# Mutations in a nanobody against a bacterial thiamine-binding protein domain-containing protein

The target is a bacterial thiamine-binding protein domain-containing protein.

Target sequence: MAIVEISVAPLGTGEGGVSRYVAACVELVKASGLNYELTPMGTVIEGEIDELFPLLQRMHEAPFGMAAQRVSTLIKLDDRRDGAAHDLKGKVAVVEDRMKTHPNG

Starting nanobody, numbered sequentially like the target: EVQLVESGGGLVQTGGSLRLSCTASGSILTFIFTGWYRQVPGTQYELVAGIFLSGKIHYEDSVKGRFTISRDNAKNTLYLQMNSLKPEDTGMYYCAGLPIETAKQSWGQGTQVTVSS

Structure prediction before any mutation:
């Protein structure tokens, strides 16, 4: 199970062009059925390597289908195979457990 | 593979209107983005207008207010209503879609739009 963070940045598009490329990438992630989270710096996606890499390729390609001429993409991949939980829900649950240890009433 | 076929191009005078159609051979909802592109020979393709799977619409600034894109999901057809046409709108118009499964742009054959002064 792996978690990836991807940031797709079309270059030389001028103002306003970034939003439509972000929308295309979000549409692709939604269509994949994988668990994901949007962040200010990109998109975090959970899945197996064989599911993730084809999706990442499609996300990088999508701006070109919308007339972009140059795309810079950053990908950070963390792949854990020692049997411990490695998913978005596990990371959120740790934060939630910390909040529960300090109840206000 | 889903194929795209354009129609509706032609010769029209400045200020006139045309309606382009693009019919998909299968479900148009297999594309995350479907749009119209245009090219004057010797230039790069320019996105004119597009519609996302979600229904969100994008227009190129030079056509806002004059062109309207729409999608009929039951007929698997994408439309471009072009009003107030200018000679600068002359070009080959292509329907193109970005398939969810491949990320490899699918292109139609193109339909010529010629706007005379």
């Amino acid at each position: 199970m792996a978690i990836v963070e991807i940031s797709v940045a079309p270059l030389g598009t001028g103002e306003g062009g970034v939003s439509r490329y972000v929308a295309a990438c979000v549409e692709l992630v939604k269509a994949s059925g994988l668990n994901y989270e949007l962040t200010p710096m990109g998109t975090v996606i959970e899945g197996e390597i064989d599911e993730l890499f084809p999706l990442l390729q499609r996300m990088h390609e999508a701006p070109f289908g919308m007339a972009a001429q140059r795309v810079s993409t950053l990908i950070k991949l963390d792949d854990r195979r020692d049997g411990a939980a490695h998913d978005l829900k596990g990371k959120v649950a740790v934060v939630e457990d910390r909040m529960k240890t300090h109840p206000n009433g | 593979e889903v194929q795209l076929v354009e129609s509706g191009g032609g010769l029209v005078q400045t200020g006139g209107s045309l309606r382009l159609s693009c019919t998909a051979s299968g479900s148009i909802l297999t594309f995350i983005f479907t749009g119209w592109y245009r090219q004057v020979p010797g230039t790069q393709y320019e996105l004119v207008a597009g519609i996302f799977l979600s229904g969100k619409i994008h227009y190129e600034d030079s056509v806002k207010g004059r062109f309207t894109i729409s999608r009929d999901n039951a007929k698997n057809t994408l439309y471009l209503q072009m009003n107030s046409l200018k000679p600068e709108d002359t070009g080959m118009y292509y329907c193109a879609g970005l398939p969810i499964e491949t990320a490899k742009q699918s292109w139609g054959q193109g339909t010529q739009v010629t706007v005379s002064s």

All structures and binding changes described here are computed predictions, not measurements.

## Step 1. I to V at position 32

Introduced into CDR1 of the starting nanobody, the first parent, I to V at position 32 does not alter predicted binding. I32 lies against target residues A24, E27 and L28, while the shorter valine reaches only E27 and L28. The A24 contact appears dispensable here, and the parent keeps I32.

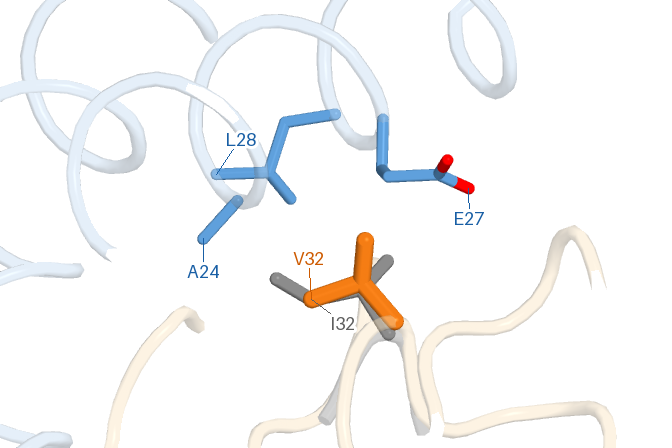
I to V at binder position 32, with the old side chain in gray, the new one in orange and target A24, E27 and L28 in blue. In every panel, a dashed line is a polar contact in that particular model; the description keeps to bonds found in a majority of the models.

## Step 2. I to G at position 100

In CDR3, I to G at position 100 greatly weakens predicted affinity. I100 touches target A31 and hydrogen-bonds through its backbone to target R58. With glycine, the nanobody cannot be placed reliably on the target, so no new contacts can be assigned. Removing the side chain may cost both packing and loop rigidity. I100 stays.

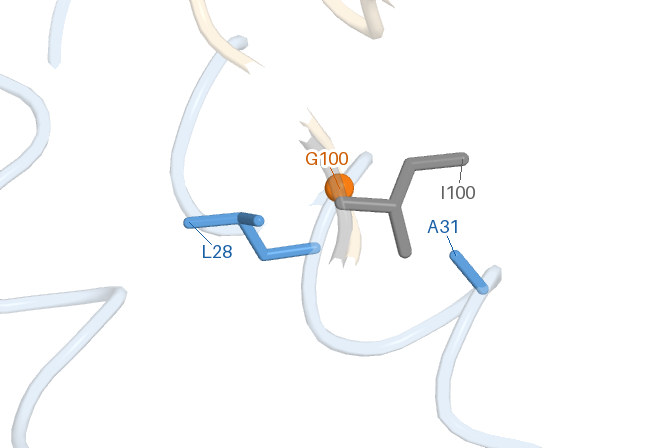
I to G at binder position 100, with target L28 and A31.

## Step 3. Q to N at position 105

After Q to N at position 105 in CDR3, the modelled interface is plausibly more stable. Both residues rest on target G65 and hydrogen-bond to its backbone, so the contacts do not explain the gain. Asparagine presents the same amide on a shorter chain and may give up less freedom on binding. This variant becomes the parent.

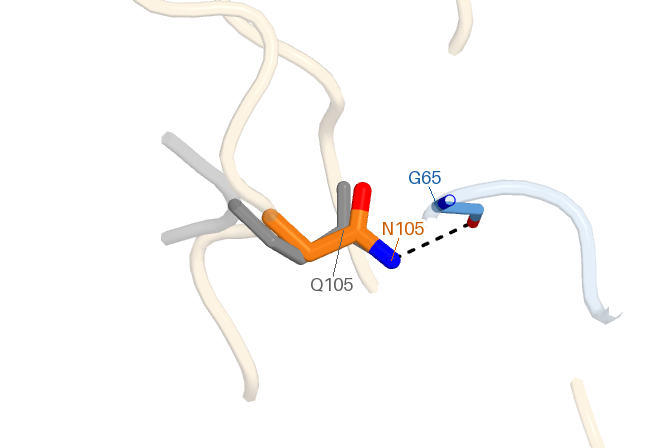
Q to N at binder position 105, with target G65.

## Step 4. I to M at position 100

The mutation I to M at position 100 brings a predicted loss in complex formation. The backbone hydrogen bond to target R58 persists, but binder I32 no longer touches target A24. That small change is a weak explanation, and flexible methionine may simply support the loop less well than branched isoleucine. The parent is unchanged.

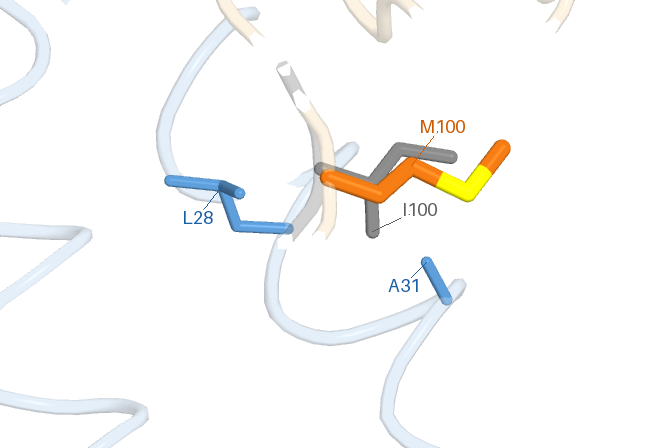
I to M at binder position 100, with target L28 and A31.

## Step 5. F to L at position 52

Changing F to L at position 52 in CDR2 tends to improve computed binding. F52 spreads across target R20, A23, A24, E27 and M66, whereas leucine covers only A23, A24 and E27. Binder H58 gains a hydrogen bond to target R20, and binder I32 loses target A24. Removing the ring may let R20 settle against the histidine, outweighing the lost packing. L52 is carried forward.

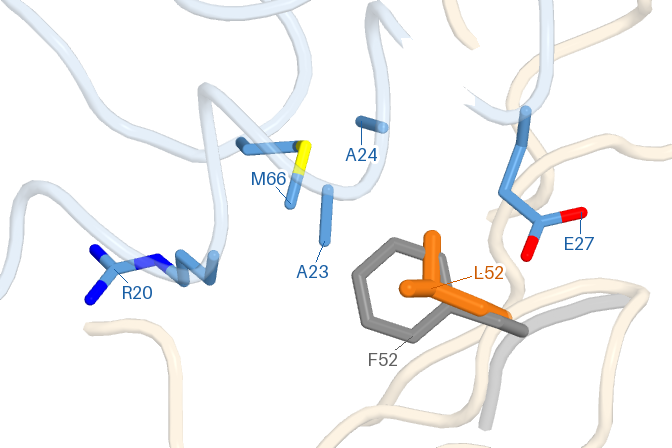
F to L at binder position 52, with target R20, A23, A24, E27 and M66.

## Step 6. N to Y at position 105

Placed in the new parent, N to Y at position 105 severely impairs predicted binding. Tyrosine still touches target G65, but its hydrogen bond goes to the backbone of target A62 instead. Binder Y37 gains contact with target G65 and binder A103 with target Q57, while target R20 loses both its packing against binder L47 and its hydrogen bond to binder H58. The bulky ring probably shifts the whole nanobody. N105 is retained.

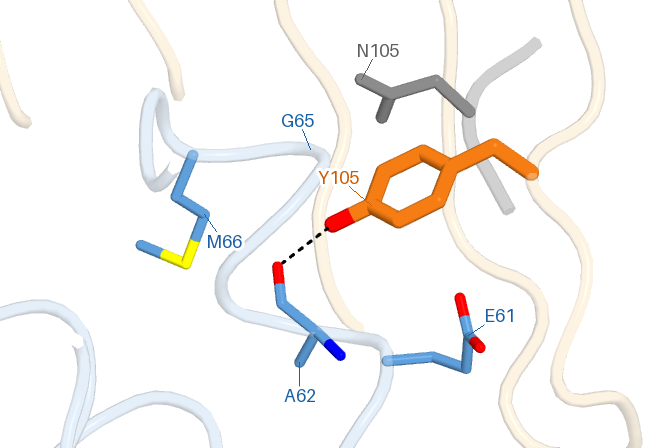
N to Y at binder position 105, with target E61, A62, G65 and M66.

## Step 7. F to L at position 33

In CDR1, F to L at position 33 weakens predicted affinity. Both side chains meet target M66, although the mutant loses the contact between binder framework residue L47 and target R20. Aromatic rings pair well with methionine sulfur, which may give phenylalanine the advantage. The parent keeps F33.

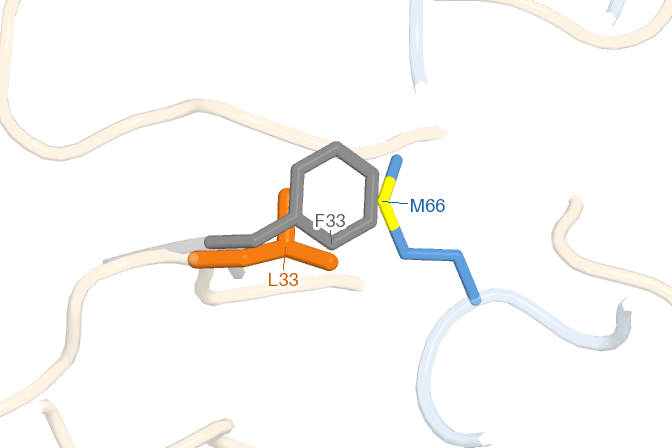
F to L at binder position 33, with target M66.

## Step 8. E to W at position 101

With E to W at position 101 in CDR3, the modelled interface is plausibly less stable. E101 only grazes target R58, while tryptophan lies against target A31 and S32. Meanwhile, binder A103 loses its packing on target R58, and binder N105 its packing on target G65. The ring seems to win its contacts at the expense of the rest of the loop, and is not adopted.

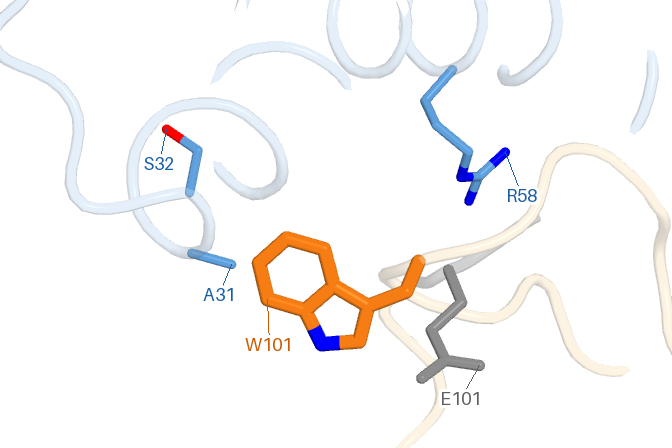
E to W at binder position 101, with target A31, S32 and R58.

## Step 9. I to F at position 100

For I to F at position 100, the prediction is a large loss in complex formation. Phenylalanine preserves both the contact with target A31 and the backbone bond to target R58, but binder L52 loses touch with target E27. The ring may fit poorly and disturb CDR2 indirectly, though the contacts hardly account for so large a drop. I100 remains.

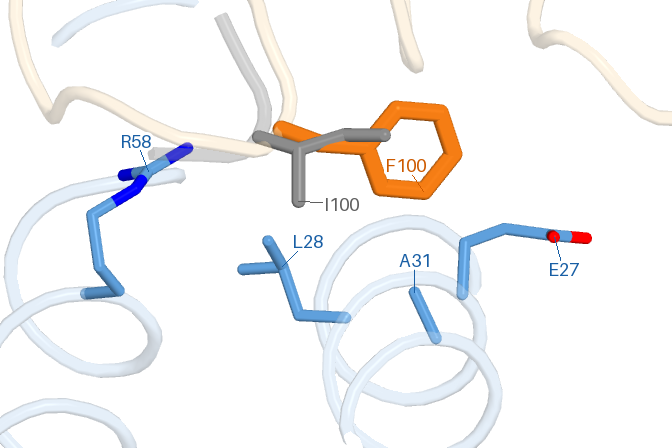
I to F at binder position 100, with target E27, L28, A31 and R58.

## Step 10. I to L at position 100

Changing I to L at position 100 tends to worsen computed binding. The backbone bond to target R58 survives, but leucine misses target A31, and binder A103 no longer rests on R58. Because the two residues are isomers, shape probably matters here beyond hydrophobicity. The parent stands.

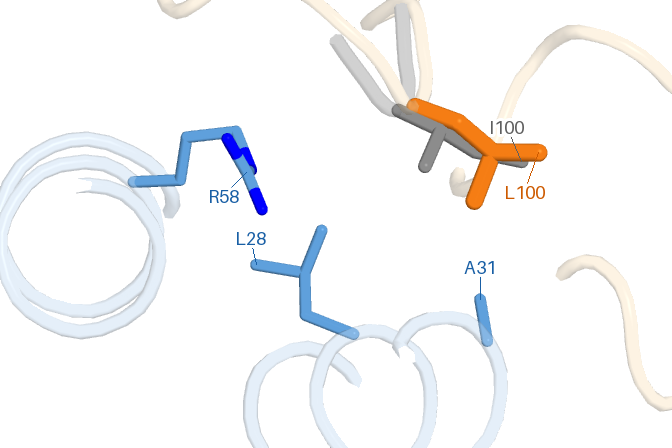
I to L at binder position 100, with target L28, A31 and R58.

## Step 11. E to D at position 101

Introduced into the parent, E to D at position 101 impairs predicted binding. Each acid makes only marginal contact with target R58, yet binder A103 loses its packing on that arginine, as it does in the tryptophan variant. Glutamate may help set the loop's shape, which charge alone does not seem to preserve. E101 is kept.

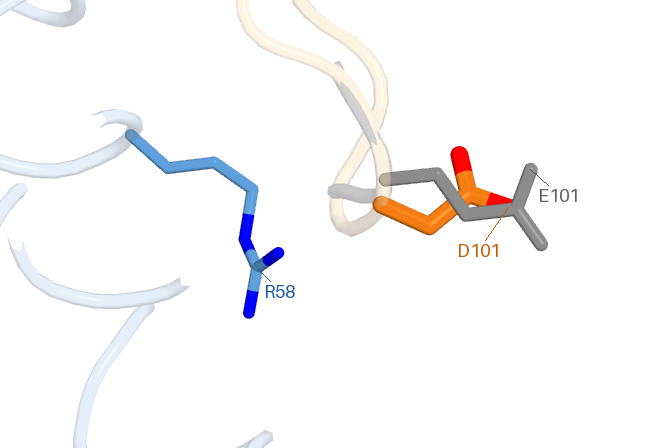
E to D at binder position 101, with target R58.

## Step 12. A to D at position 103

In CDR3, A to D at position 103 sharply weakens predicted affinity. A103 sits against target R58. Aspartate instead contacts target E61, bringing two negative charges close together, and their repulsion is the likely cause. The parent retains A103.

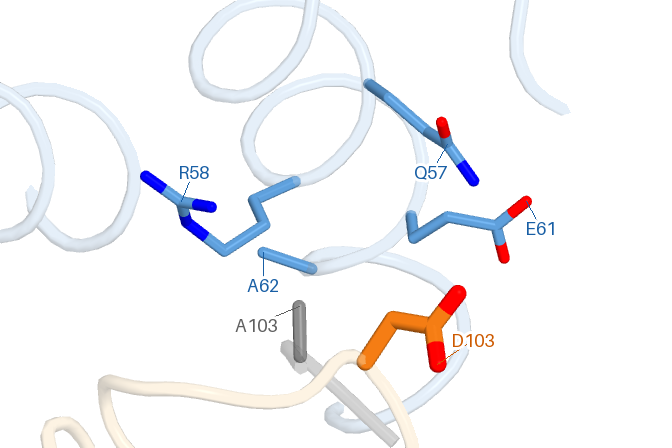
A to D at binder position 103, with target Q57, R58, E61 and A62.

## Step 13. I to Q at position 100

After I to Q at position 100, the modelled interface is plausibly less stable. Glutamine maintains the contact with target A31 and the backbone bond to target R58, while binder L52 loses target A23. Like the other replacements at this position, it lacks isoleucine's β-branch, which may brace CDR3. I100 is kept.

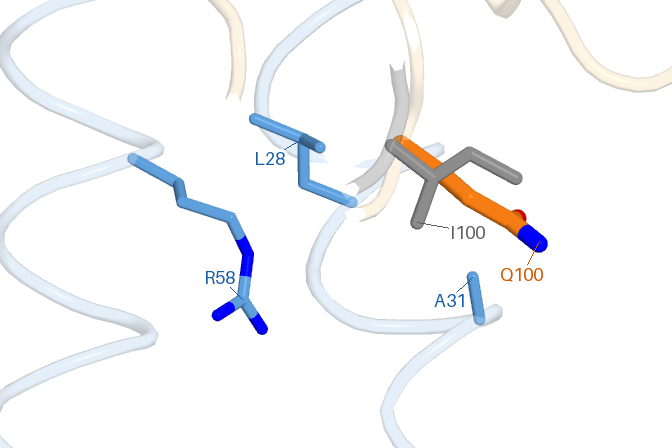
I to Q at binder position 100, with target L28, A31 and R58.

## Step 14. I to L at position 32

The mutation I to L at position 32 brings a predicted gain in complex formation. In this parent, I32 touches target E27 and L28, and leucine adds target A24. Binder L98 also gains target G65, while binder I100 loses target A31. Since losing A24 makes no difference in step 1, the benefit may come from a better overall fit rather than that one contact. This variant becomes the parent.

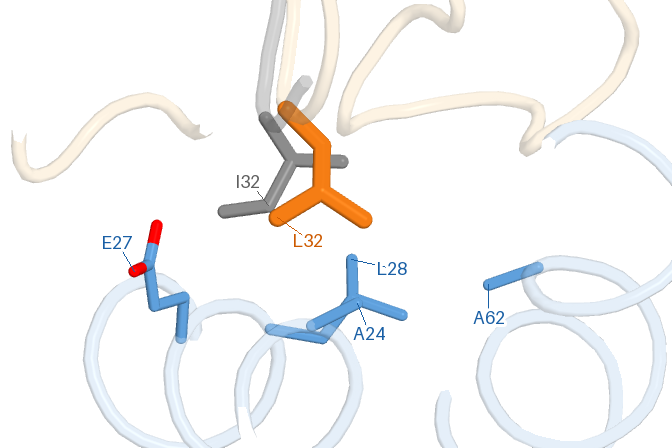
I to L at binder position 32, with target A24, E27, L28 and A62.

## Step 15. H to Y at position 58

Changing H to Y at position 58 in the binder's CDR2 tends to leave computed binding alone. Histidine both hydrogen-bonds to and lies against target R20, whereas tyrosine keeps only the packing. The larger ring may compensate for the missing bond, or the bond may contribute little. The parent keeps H58.

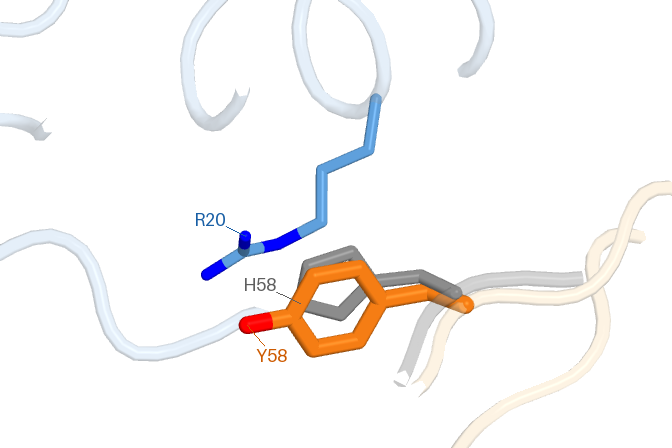
H to Y at binder position 58, with target R20.

## Step 16. L to S at position 29

Placed in CDR1 of the parent, L to S at position 29 impairs predicted binding. Neither residue touches the target consistently, and the only change is a new contact between binder I100 and target L28, which does not explain the loss. Leucine may support the conformation of CDR1. L29 stays.

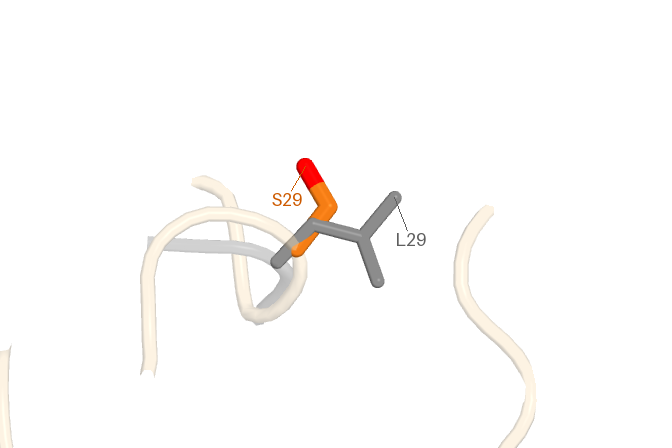
L to S at binder position 29, with no target residue near enough to be drawn.

## Final design

The best design is the step 14 variant, carrying Q to N at position 105, F to L at position 52 and I to L at position 32. Its predicted binding is far better than that of the starting nanobody, and its interface is modelled with moderate confidence.

Final sequence: EVQLVESGGGLVQTGGSLRLSCTASGSILTFLFTGWYRQVPGTQYELVAGILLSGKIHYEDSVKGRFTISRDNAKNTLYLQMNSLKPEDTGMYYCAGLPIETAKNSWGQGTQVTVSS

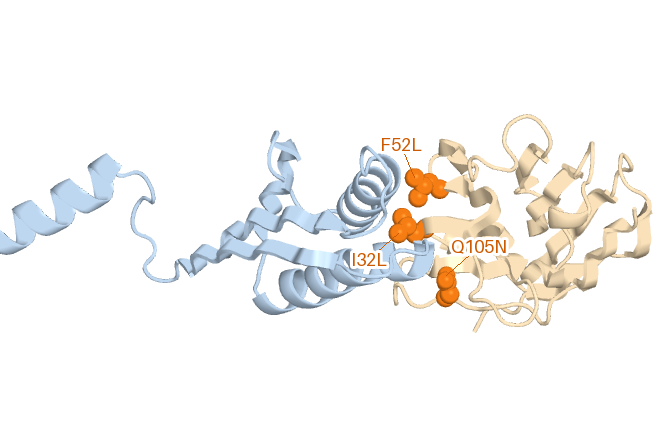
The whole final complex, with the target in pale blue, the binder in pale orange and the side chains that differ from the start as orange spheres.

## What the predictions favor against this target

The site is largely helical. On the target stretch spanning A23, A24, E27 and L28, the predictions favor leucine at binder positions 32 and 52. Binder L53 and S54 add hydrogen bonds to target E27, though neither is varied here. Target R20 accepts either histidine or tyrosine at binder position 58.

Along the target stretch from R58 to M66, phenylalanine is preferred over leucine at binder position 33, against M66. A short amide at binder position 105 suits the backbone of target G65, which also bonds to binder Y37, while binder L98 covers target A62 and G65. Beside target R58, the predictions favor isoleucine at binder position 100 over every replacement tried, together with glutamate at 101 and alanine at 103.

The changes to avoid are glycine at binder position 100, the bulky aromatics tried at 100, 101 and 105, and a negative charge at 103 near target E61. Binder L29 and E101 are worth preserving despite little or no direct contact. Overall, the predictions reward well-fitting side chains more than additional contacts.